# Reshaping a nanobody interface with a Modestobacter enzyme

The target is a putative lactoylglutathione lyase relative from Modestobacter roseus, possibly a single domain of it: MPTILPMLLTADPERLRDFYVGALGAAEVERTSPEEAGEPPSFLSVRFDDSALGFIRESDPPAGNRTLLSIDVADVDALLDAVRAHGGAVTGGPTDMARGVRVAHVTDPDGNPVNLQCPVRH

The starting binder is a nanobody: QVQLQESGGGLVQPGGSLRLSCAASGSTGIIIEMGWYRQVPGKERELVATIMLFGSERFADSARGRFTISRGNAKNTVYLQMNNLKPEDTAVYYCWSLSVGRSATSTWGQGTQVTVSS

Structure prediction before any mutation:
């Protein structure tokens, strides 16, 4: 069966890694760079359970926010302080939606839009 | 997996120029970075230059200003233009690539000799 690996182009893969790991609970999986000590990685990846997200170094990444990552989390509200602390922003919510889902809209440190969602707590 | 074929090495006088080429084939992922390393006998292999998929470049300090790097139209070929060559640029030059499929894989070419001598 086909699979998908979304990859974000970024001037700073480590800054994005810090956000997705530190604020959103991902785990770093892979890091690759040219052979030189202290050089920024050319590629980093993280995972959320069975899903992966990659970061590719580009000093002048193409503009555009045509893709929305939607991430299922345990508790949307509990993450929002960490979102802000790791260079992100909350741009909408948190709010309850139809079908028992609680959502917040955030951005990562590059301004990429991210939807966070969890079940509504009773 | 990825195979790399270098060309363009040779003998040149100090102050001269050479253009190295490297073509990649057999990739099962996207080649996100290509470039060149060099090695002098008895020393470790060192970075010369690399270029990312959308054009971001890395250069060793010794190459900056004298060498330029580019990718071909199909993005599976990399070129190193070496100008104002000096005897200390004498080395075996290795093409290098990084491709990403399910995971990242790096690959080395077999190398091409560059000799700068009177």
């Amino acid at each position: 069966m086909p699979t998908i690996l979304p990859m974000l182009l970024t001037a700073d893969p480590e800054r994005l890694r810090d956000f997705y790991v530190g604020a959103l609970g991902a785990a770093e999986v892979e890091r690759t760079s040219p052979e030189e000590a202290g050089e920024p990685p050319s590629f980093l990846s993280v995972r959320f359970d069975d899903s992966a997200l990659g970061f590719i170094r580009e000093s002048d990444p193409p503009a555009g926010n045509r893709t929305l990552l939607s991430i299922d989390v345990a508790d949307v509200d509990a993450l929002l302080d960490a979102v802000r602390a790791h260079g992100g922003a909350v741009t909408g919510g948190p709010t309850d939606m139809a079908r028992g889902v609680r959502v917040a809209h955030v951005t990562d440190p590059d301004g990429n839009p991210v939807n966070l969602q969890c079940p509504v707590r009773h | 997996q990825v195979q790399l074929q270098e060309s363009g090495g040779g003998l040149v006088q100090p102050g001269g120029s050479l253009r190295l080429s490297c073509a990649a084939s057999g990739s099962t992922g996207i080649i996100i970075e290509m470039g060149w390393y060099r090695q002098v006998p008895g020393k470790e292999r060192e970075l010369v230059a690399t270029i990312m998929l959308f054009g971001s470049e890395r250069f060793a300090d010794s190459a900056r200003g004298r060498f330029t790097i580019s990718r071909g139209n199909a993005k599976n070929t990399v070129y190193l233009q070496m100008n104002n060559l000096k005897p200390e640029d004498t080395a075996v030059y290795y093409c290098w690539s990084l491709s990403v499929g399910r995971s990242a894989t790096s690959t080395w070419g077999q190398g091409t000799q560059v000799t700068v001598s009177s």

The site spans target strands carrying Leu9, Thr32, Ser42, Phe43 and Arg57, and loops carrying Pro34, Glu39 and Glu58. All three of the nanobody's binding loops, CDR1 to CDR3, reach it. Numbering runs sequentially along each chain rather than following an antibody scheme.

Every structure and binding outcome here is computed, and none is measured. Each design makes replacements in the nanobody and is compared with the reference, the best design so far.

## 1. Positions 54 and 96

The replacements are phenylalanine 54 to leucine in CDR2 and tryptophan 96 to tyrosine in CDR3. Phe54 lies against target Leu9 and Glu58, and Trp96 against target Pro34.

Computed binding goes up, and this design becomes the reference. Leu54 meets target Glu58 and Pro62 and makes a backbone hydrogen bond to Glu58, while Tyr96 only grazes target Thr32. Leucine may fit this loop better, though neither replacement is tested alone.

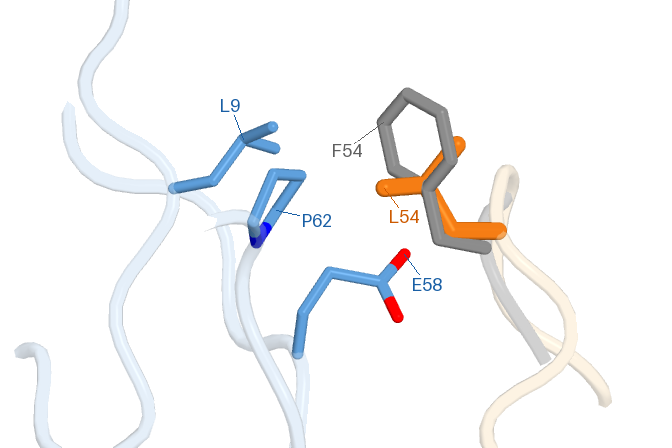
Phenylalanine 54 to leucine near target Leu9, Glu58 and Pro62, with the old side chain gray, the new one orange and target residues blue. In every panel, a dashed line is a polar contact in that particular model; the text goes by what most predictions agree on, which may be fewer bonds.

## 2. Positions 54 and 98

This design changes leucine 54 to phenylalanine and, in CDR3, leucine 98 to phenylalanine. Leu54 contacts target Glu58 and Pro62; Leu98 rests on target Thr32.

It is expected to be a much weaker binder, with no reliable placement on the target. The starting nanobody accommodates Phe54, so crowding by the ring at 98 is the likelier cause.

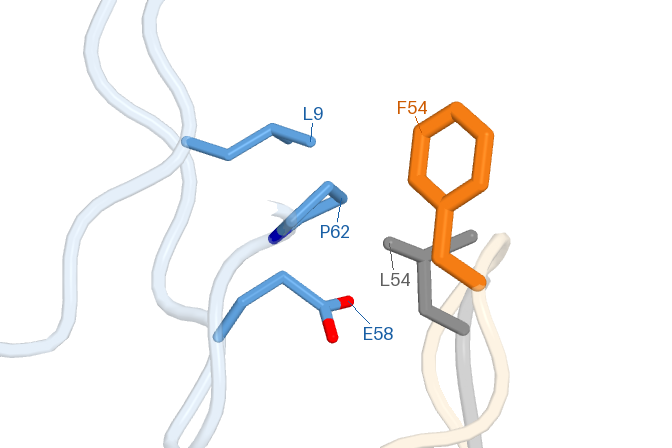
Leucine 54 to phenylalanine beside target Leu9, Glu58 and Pro62.

## 3. Positions 33 and 100

Here the replacements are glutamate 33 to tyrosine in CDR1 and valine 100 to phenylalanine in CDR3. Glu33 hydrogen-bonds to target Ser42 and forms a salt bridge with target Arg57. Val100 touches target Met7 and Phe43.

Computed binding goes down. Tyr33 keeps the hydrogen bond but loses the salt bridge, and Phe100 additionally reaches target Leu5. Binder Ile32 parts from target Phe43, suggesting that the larger rings disturb neighboring packing.

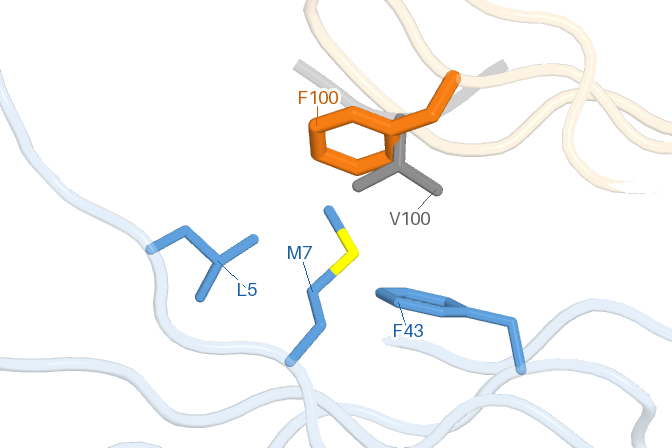
Valine 100 to phenylalanine with target Leu5, Met7 and Phe43.

## 4. Positions 33 and 56

Next come glutamate 33 to glycine and, in CDR2, serine 56 to glycine. Glu33 engages target Ser42 and Arg57, while Ser56 hydrogen-bonds to target Glu58 and Ser59.

Computed binding falls sharply, and the complex cannot be modelled with confidence. Glycine has no side chain to make these bonds and may also loosen both loops.

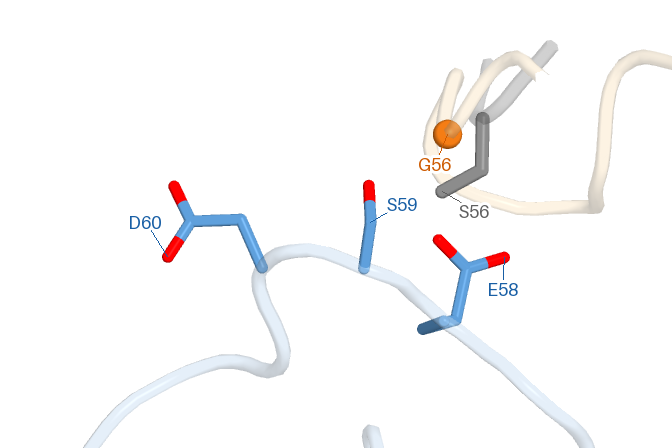
Serine 56 to glycine near target Glu58, Ser59 and Asp60.

## 5. Positions 33 and 104

The design pairs glutamate 33 to aspartate with alanine 104 to methionine in CDR3. Glu33 bonds to target Ser42 and Arg57. Ala104 sits against target Phe43 and makes a backbone hydrogen bond to target Glu30.

A far weaker binder is expected, and no dependable pose emerges. Aspartate keeps the charge but may be too short, or methionine may overfill the space beside the target strand.

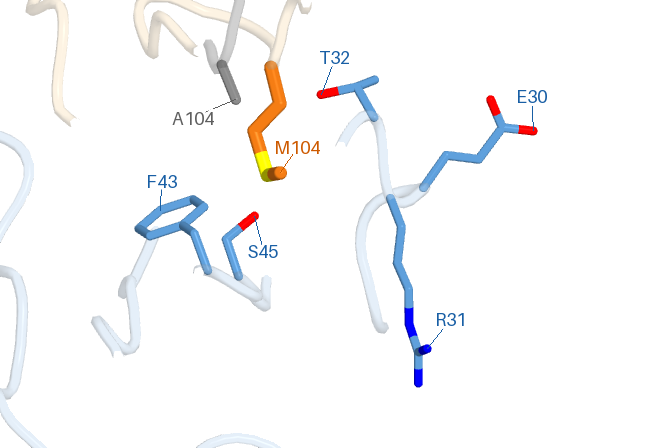
Alanine 104 to methionine among target Glu30, Thr32 and Phe43.

## 6. Positions 55 and 58

Both replacements lie in CDR2: glycine 55 to aspartate and arginine 58 to proline. Gly55 brushes target Glu58. Arg58 touches target Pro34, pairs with target Glu39 and hydrogen-bonds to the backbone of target Pro40.

Computed binding drops steeply, leaving the placement uncertain. Proline cannot supply arginine's bonds, and aspartate may be repelled by target Glu58.

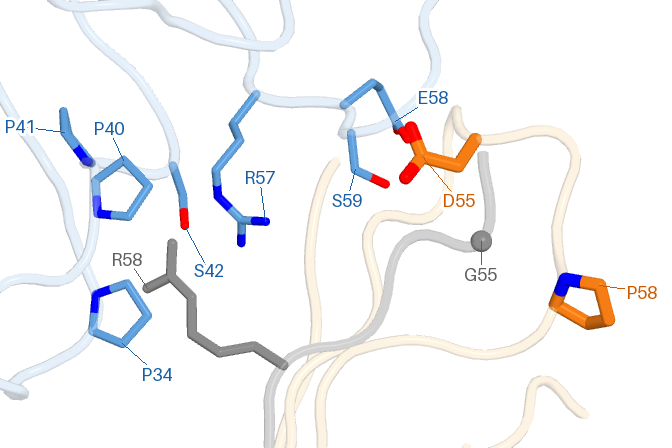
Arginine 58 to proline and glycine 55 to aspartate, overlaid on the reference pose near target Pro34, Pro40, Arg57 and Glu58.

## 7. Positions 96 and 103

In CDR3, the replacements are tyrosine 96 to valine and serine 103 to leucine. Tyr96 lightly touches target Thr32, as Ser103 does target Glu30.

This design is expected to be a stronger binder, and both replacements enter the reference. Val96 packs against target Pro34, while Leu103 stays peripheral. Binder Glu33 also reaches Pro34, and framework Tyr37 bonds to target Glu39, although binder Arg58 and Leu98 lose contacts. A compact side chain at 96 may let the proline's loop settle closer.

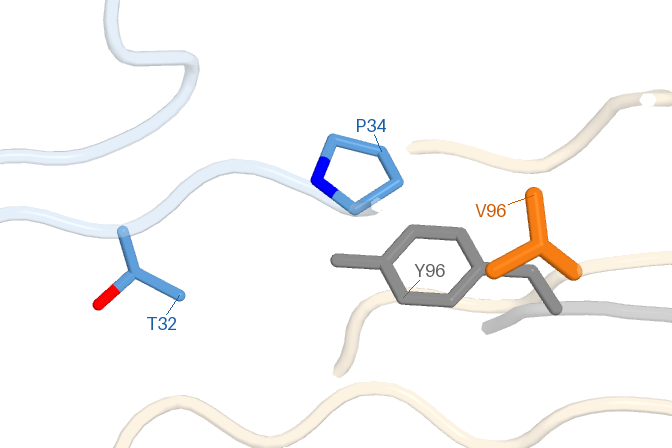
Tyrosine 96 to valine beside target Thr32 and Pro34.

## 8. Positions 56 and 100

This design combines serine 56 to histidine with valine 100 to methionine. Ser56 hydrogen-bonds to target Glu58, and Val100 leans on target Phe43.

Computed binding goes down markedly, with no trustworthy pose. Both new side chains are larger, and histidine may not fit where serine bonds at close range.

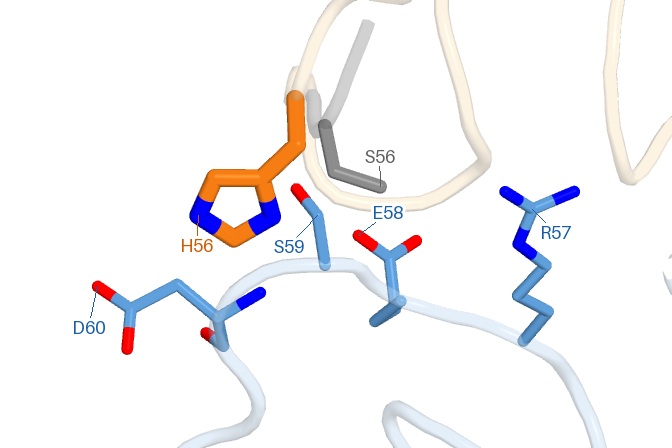
Serine 56 to histidine near target Arg57, Glu58 and Ser59.

## 9. Positions 33 and 106

The replacements are glutamate 33 to tyrosine and, in CDR3, serine 106 to histidine. Glu33 contacts target Pro34 and Ser42, and Ser106 hydrogen-bonds to the backbone of Pro34.

The result is expected to be a much weaker binder, without a settled position. Tyr33 still allows a pose in design 3, so histidine, or two rings together, may crowd Pro34.

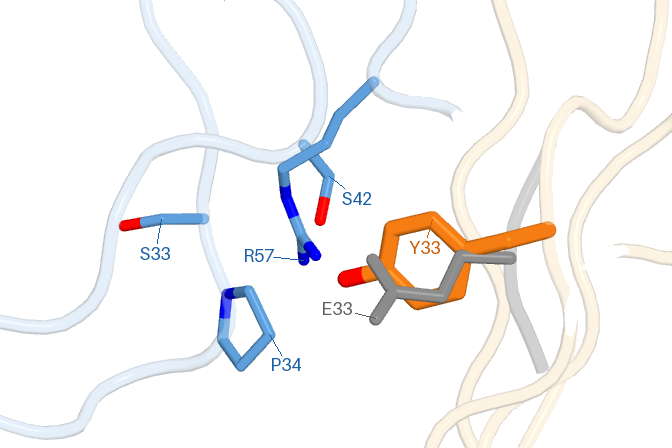
Glutamate 33 to tyrosine with target Pro34, Ser42 and Arg57.

## 10. Positions 53 and 103

Here leucine 53 to arginine in CDR2 accompanies leucine 103 to arginine. The leucines skim target Glu58 and Glu30, respectively.

Computed binding declines. Each arginine only skims the same glutamate and forms no salt bridge, so nearby opposite charges do not guarantee pairing. The contacts do not explain the loss.

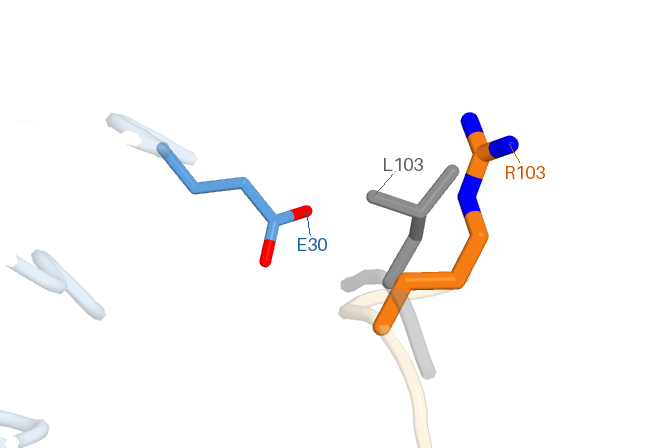
Leucine 103 to arginine beside target Glu30.

## 11. Positions 30 and 52

The design carries isoleucine 30 to leucine in CDR1 and methionine 52 to phenylalanine in CDR2. Ile30 grazes target Met7, while Met52 lies across target Ser42 and Arg57.

A weaker binder is expected. Leu30 makes no consistent contact, and Phe52 leaves Ser42 to touch target Arg57, Glu58 and Ser59. Flexible methionine may follow this surface better than a rigid ring does.

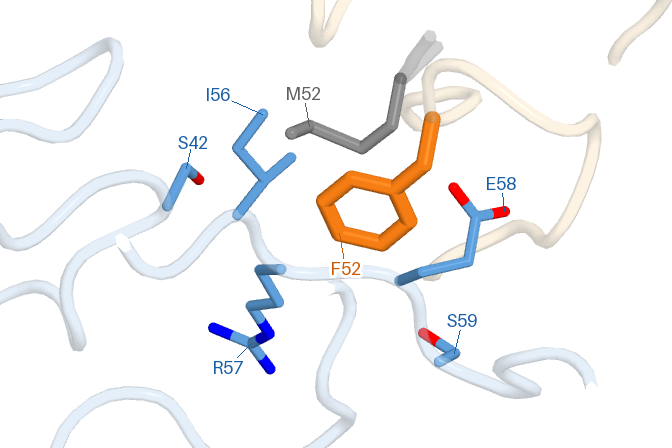
Methionine 52 to phenylalanine among target Ser42, Arg57, Glu58 and Ser59.

## 12. Positions 54 and 56

This pair is leucine 54 to asparagine and serine 56 to histidine. Both old residues pack against and hydrogen-bond to target Glu58, and Leu54 also touches target Pro62.

Computed binding plunges, and the pose is unresolved. Asparagine gives up nonpolar surface, but His56, shared with design 8, could account for the loss alone.

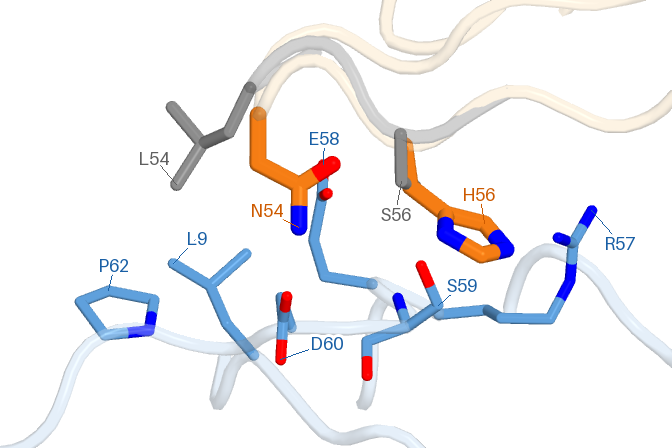
Leucine 54 to asparagine and serine 56 to histidine, overlaid on the reference pose near target Leu9, Glu58 and Pro62.

## 13. Positions 98 and 104

The replacements are leucine 98 to glutamate and alanine 104 to asparagine. Leu98 loosely meets target Thr32, Ser33 and Ser42. Ala104 touches target Thr32 and Phe43, with a backbone bond to target Glu30.

This is expected to be a far weaker binder, with no reliable pose. Burying charged or polar groups here probably sheds water without supplying replacement partners.

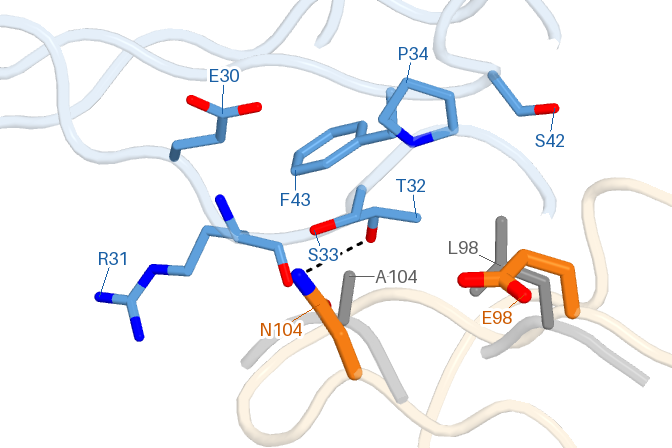
Alanine 104 to asparagine and leucine 98 to glutamate near target Glu30, Thr32, Ser42 and Phe43.

## 14. Positions 53 and 98

Next are leucine 53 to lysine and leucine 98 to glutamine. Leu53 brushes target Glu58, and Leu98 brushes target Thr32, Ser33 and Ser42.

Computed binding goes far down, and placement is again uncertain. A positive charge at 53 still allows a pose in design 10, which points toward polarity at 98 as the greater problem.

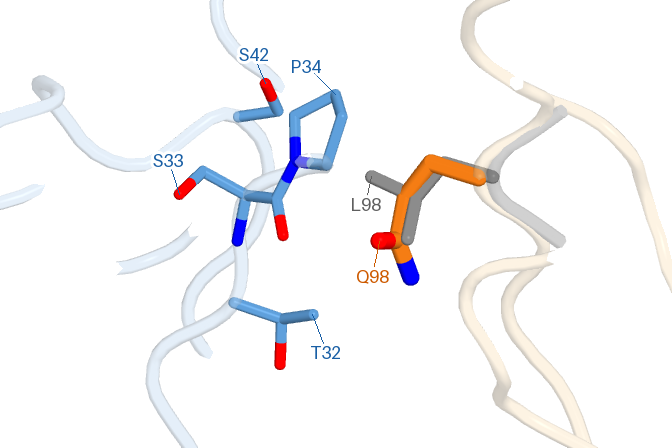
Leucine 98 to glutamine, overlaid on the reference pose beside target Thr32, Ser33, Pro34 and Ser42.

## 15. Positions 33 and 58

This design joins glutamate 33 to valine with arginine 58 to aspartate. Glu33 contacts target Pro34 and Ser42, while Arg58 lies against the similarly charged target Arg57.

Computed binding falls greatly. Asp58 forms a salt bridge with Arg57, but Val33 loses the hydrogen bond to Ser42, and binder Tyr37 and Met52 lose packing. The new charge pair apparently cannot compensate.

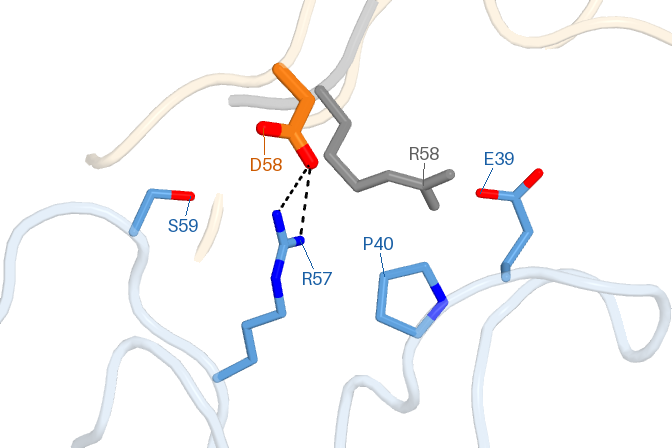
Arginine 58 to aspartate near target Glu39, Pro40 and Arg57.

## 16. Positions 100 and 103

The replacements are valine 100 to phenylalanine and leucine 103 to tryptophan. Val100 contacts target Phe43, and Leu103 grazes target Glu30.

The design is expected to be a weaker binder. Phe100 adds target Leu5 and Met7, as in design 3, while Trp103 remains marginal. The added contacts do not explain the decline.

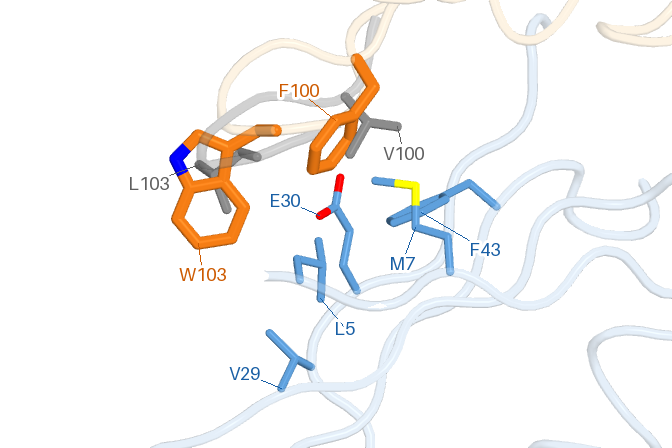
Valine 100 to phenylalanine and leucine 103 to tryptophan with target Leu5, Met7, Glu30 and Phe43.

## 17. Positions 98 and 106

Here leucine 98 to isoleucine comes with serine 106 to valine. Leu98 lightly touches target Thr32, Ser33 and Ser42, and Ser106 bonds to the backbone of target Pro34.

Computed binding rises, making this the reference. Ile98 packs against target Thr32, Ser33 and Pro34. Val106 gives up the hydrogen bond and only grazes that stretch, and binder Ala104 leaves target Phe43. Isoleucine's branching may give a snugger fit, though its contribution is not isolated.

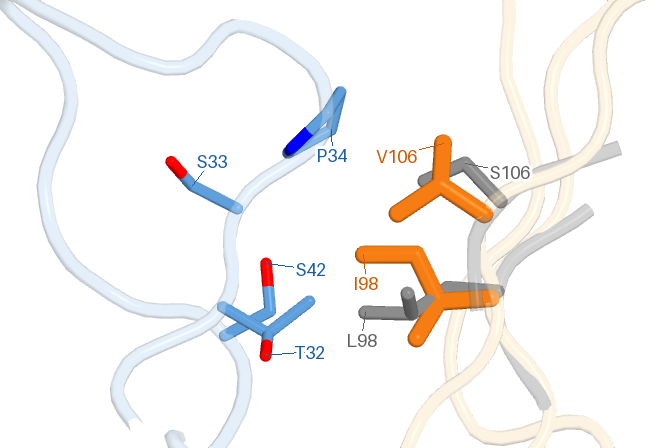
Leucine 98 to isoleucine and serine 106 to valine beside target Thr32, Ser33, Pro34 and Ser42.

## What the target wants

Design 17 is the best overall, with a confidently modelled interface and much stronger predicted binding than the start. It carries Leu54, Val96, Ile98, Leu103 and Val106: QVQLQESGGGLVQPGGSLRLSCAASGSTGIIIEMGWYRQVPGKERELVATIMLLGSERFADSARGRFTISRGNAKNTVYLQMNNLKPEDTAVYYCVSISVGRLATVTWGQGTQVTVSS

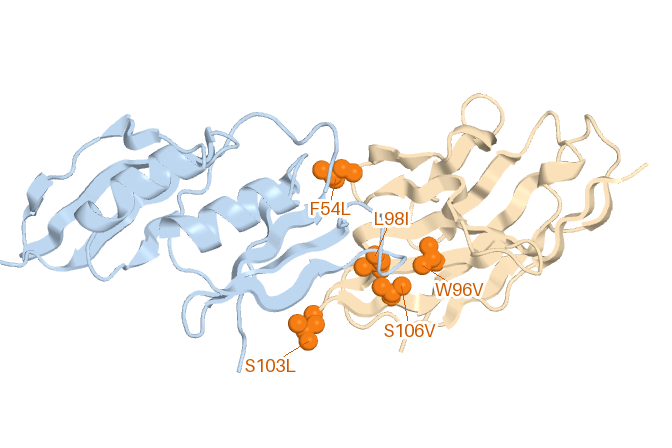
The final complex, with the target pale blue, the binder pale orange and side chains that differ from the start as orange spheres.

The predictions favor modestly sized nonpolar side chains: binder Val96 and Ile98 against target Thr32 to Pro34, Ile32 and Val100 on target Phe43, and Leu54 by target Leu9 and Pro62. They also favor flexible Met52 across target Ser42 and Arg57, and small Ala104 beside target Thr32.

The favored polar anchors are binder Glu33, bonding to target Ser42 and Arg57; Ser56, bonding to target Glu58 and Ser59; and Arg58 and Tyr37, both engaging target Glu39.

Because replacements come in pairs, individual blame remains an inference. Still, the predictions argue against replacing Glu33, Ser56 or Arg58, putting polar or aromatic groups at 98, enlarging 100 or 104, and adding positive charge simply because a target glutamate is nearby.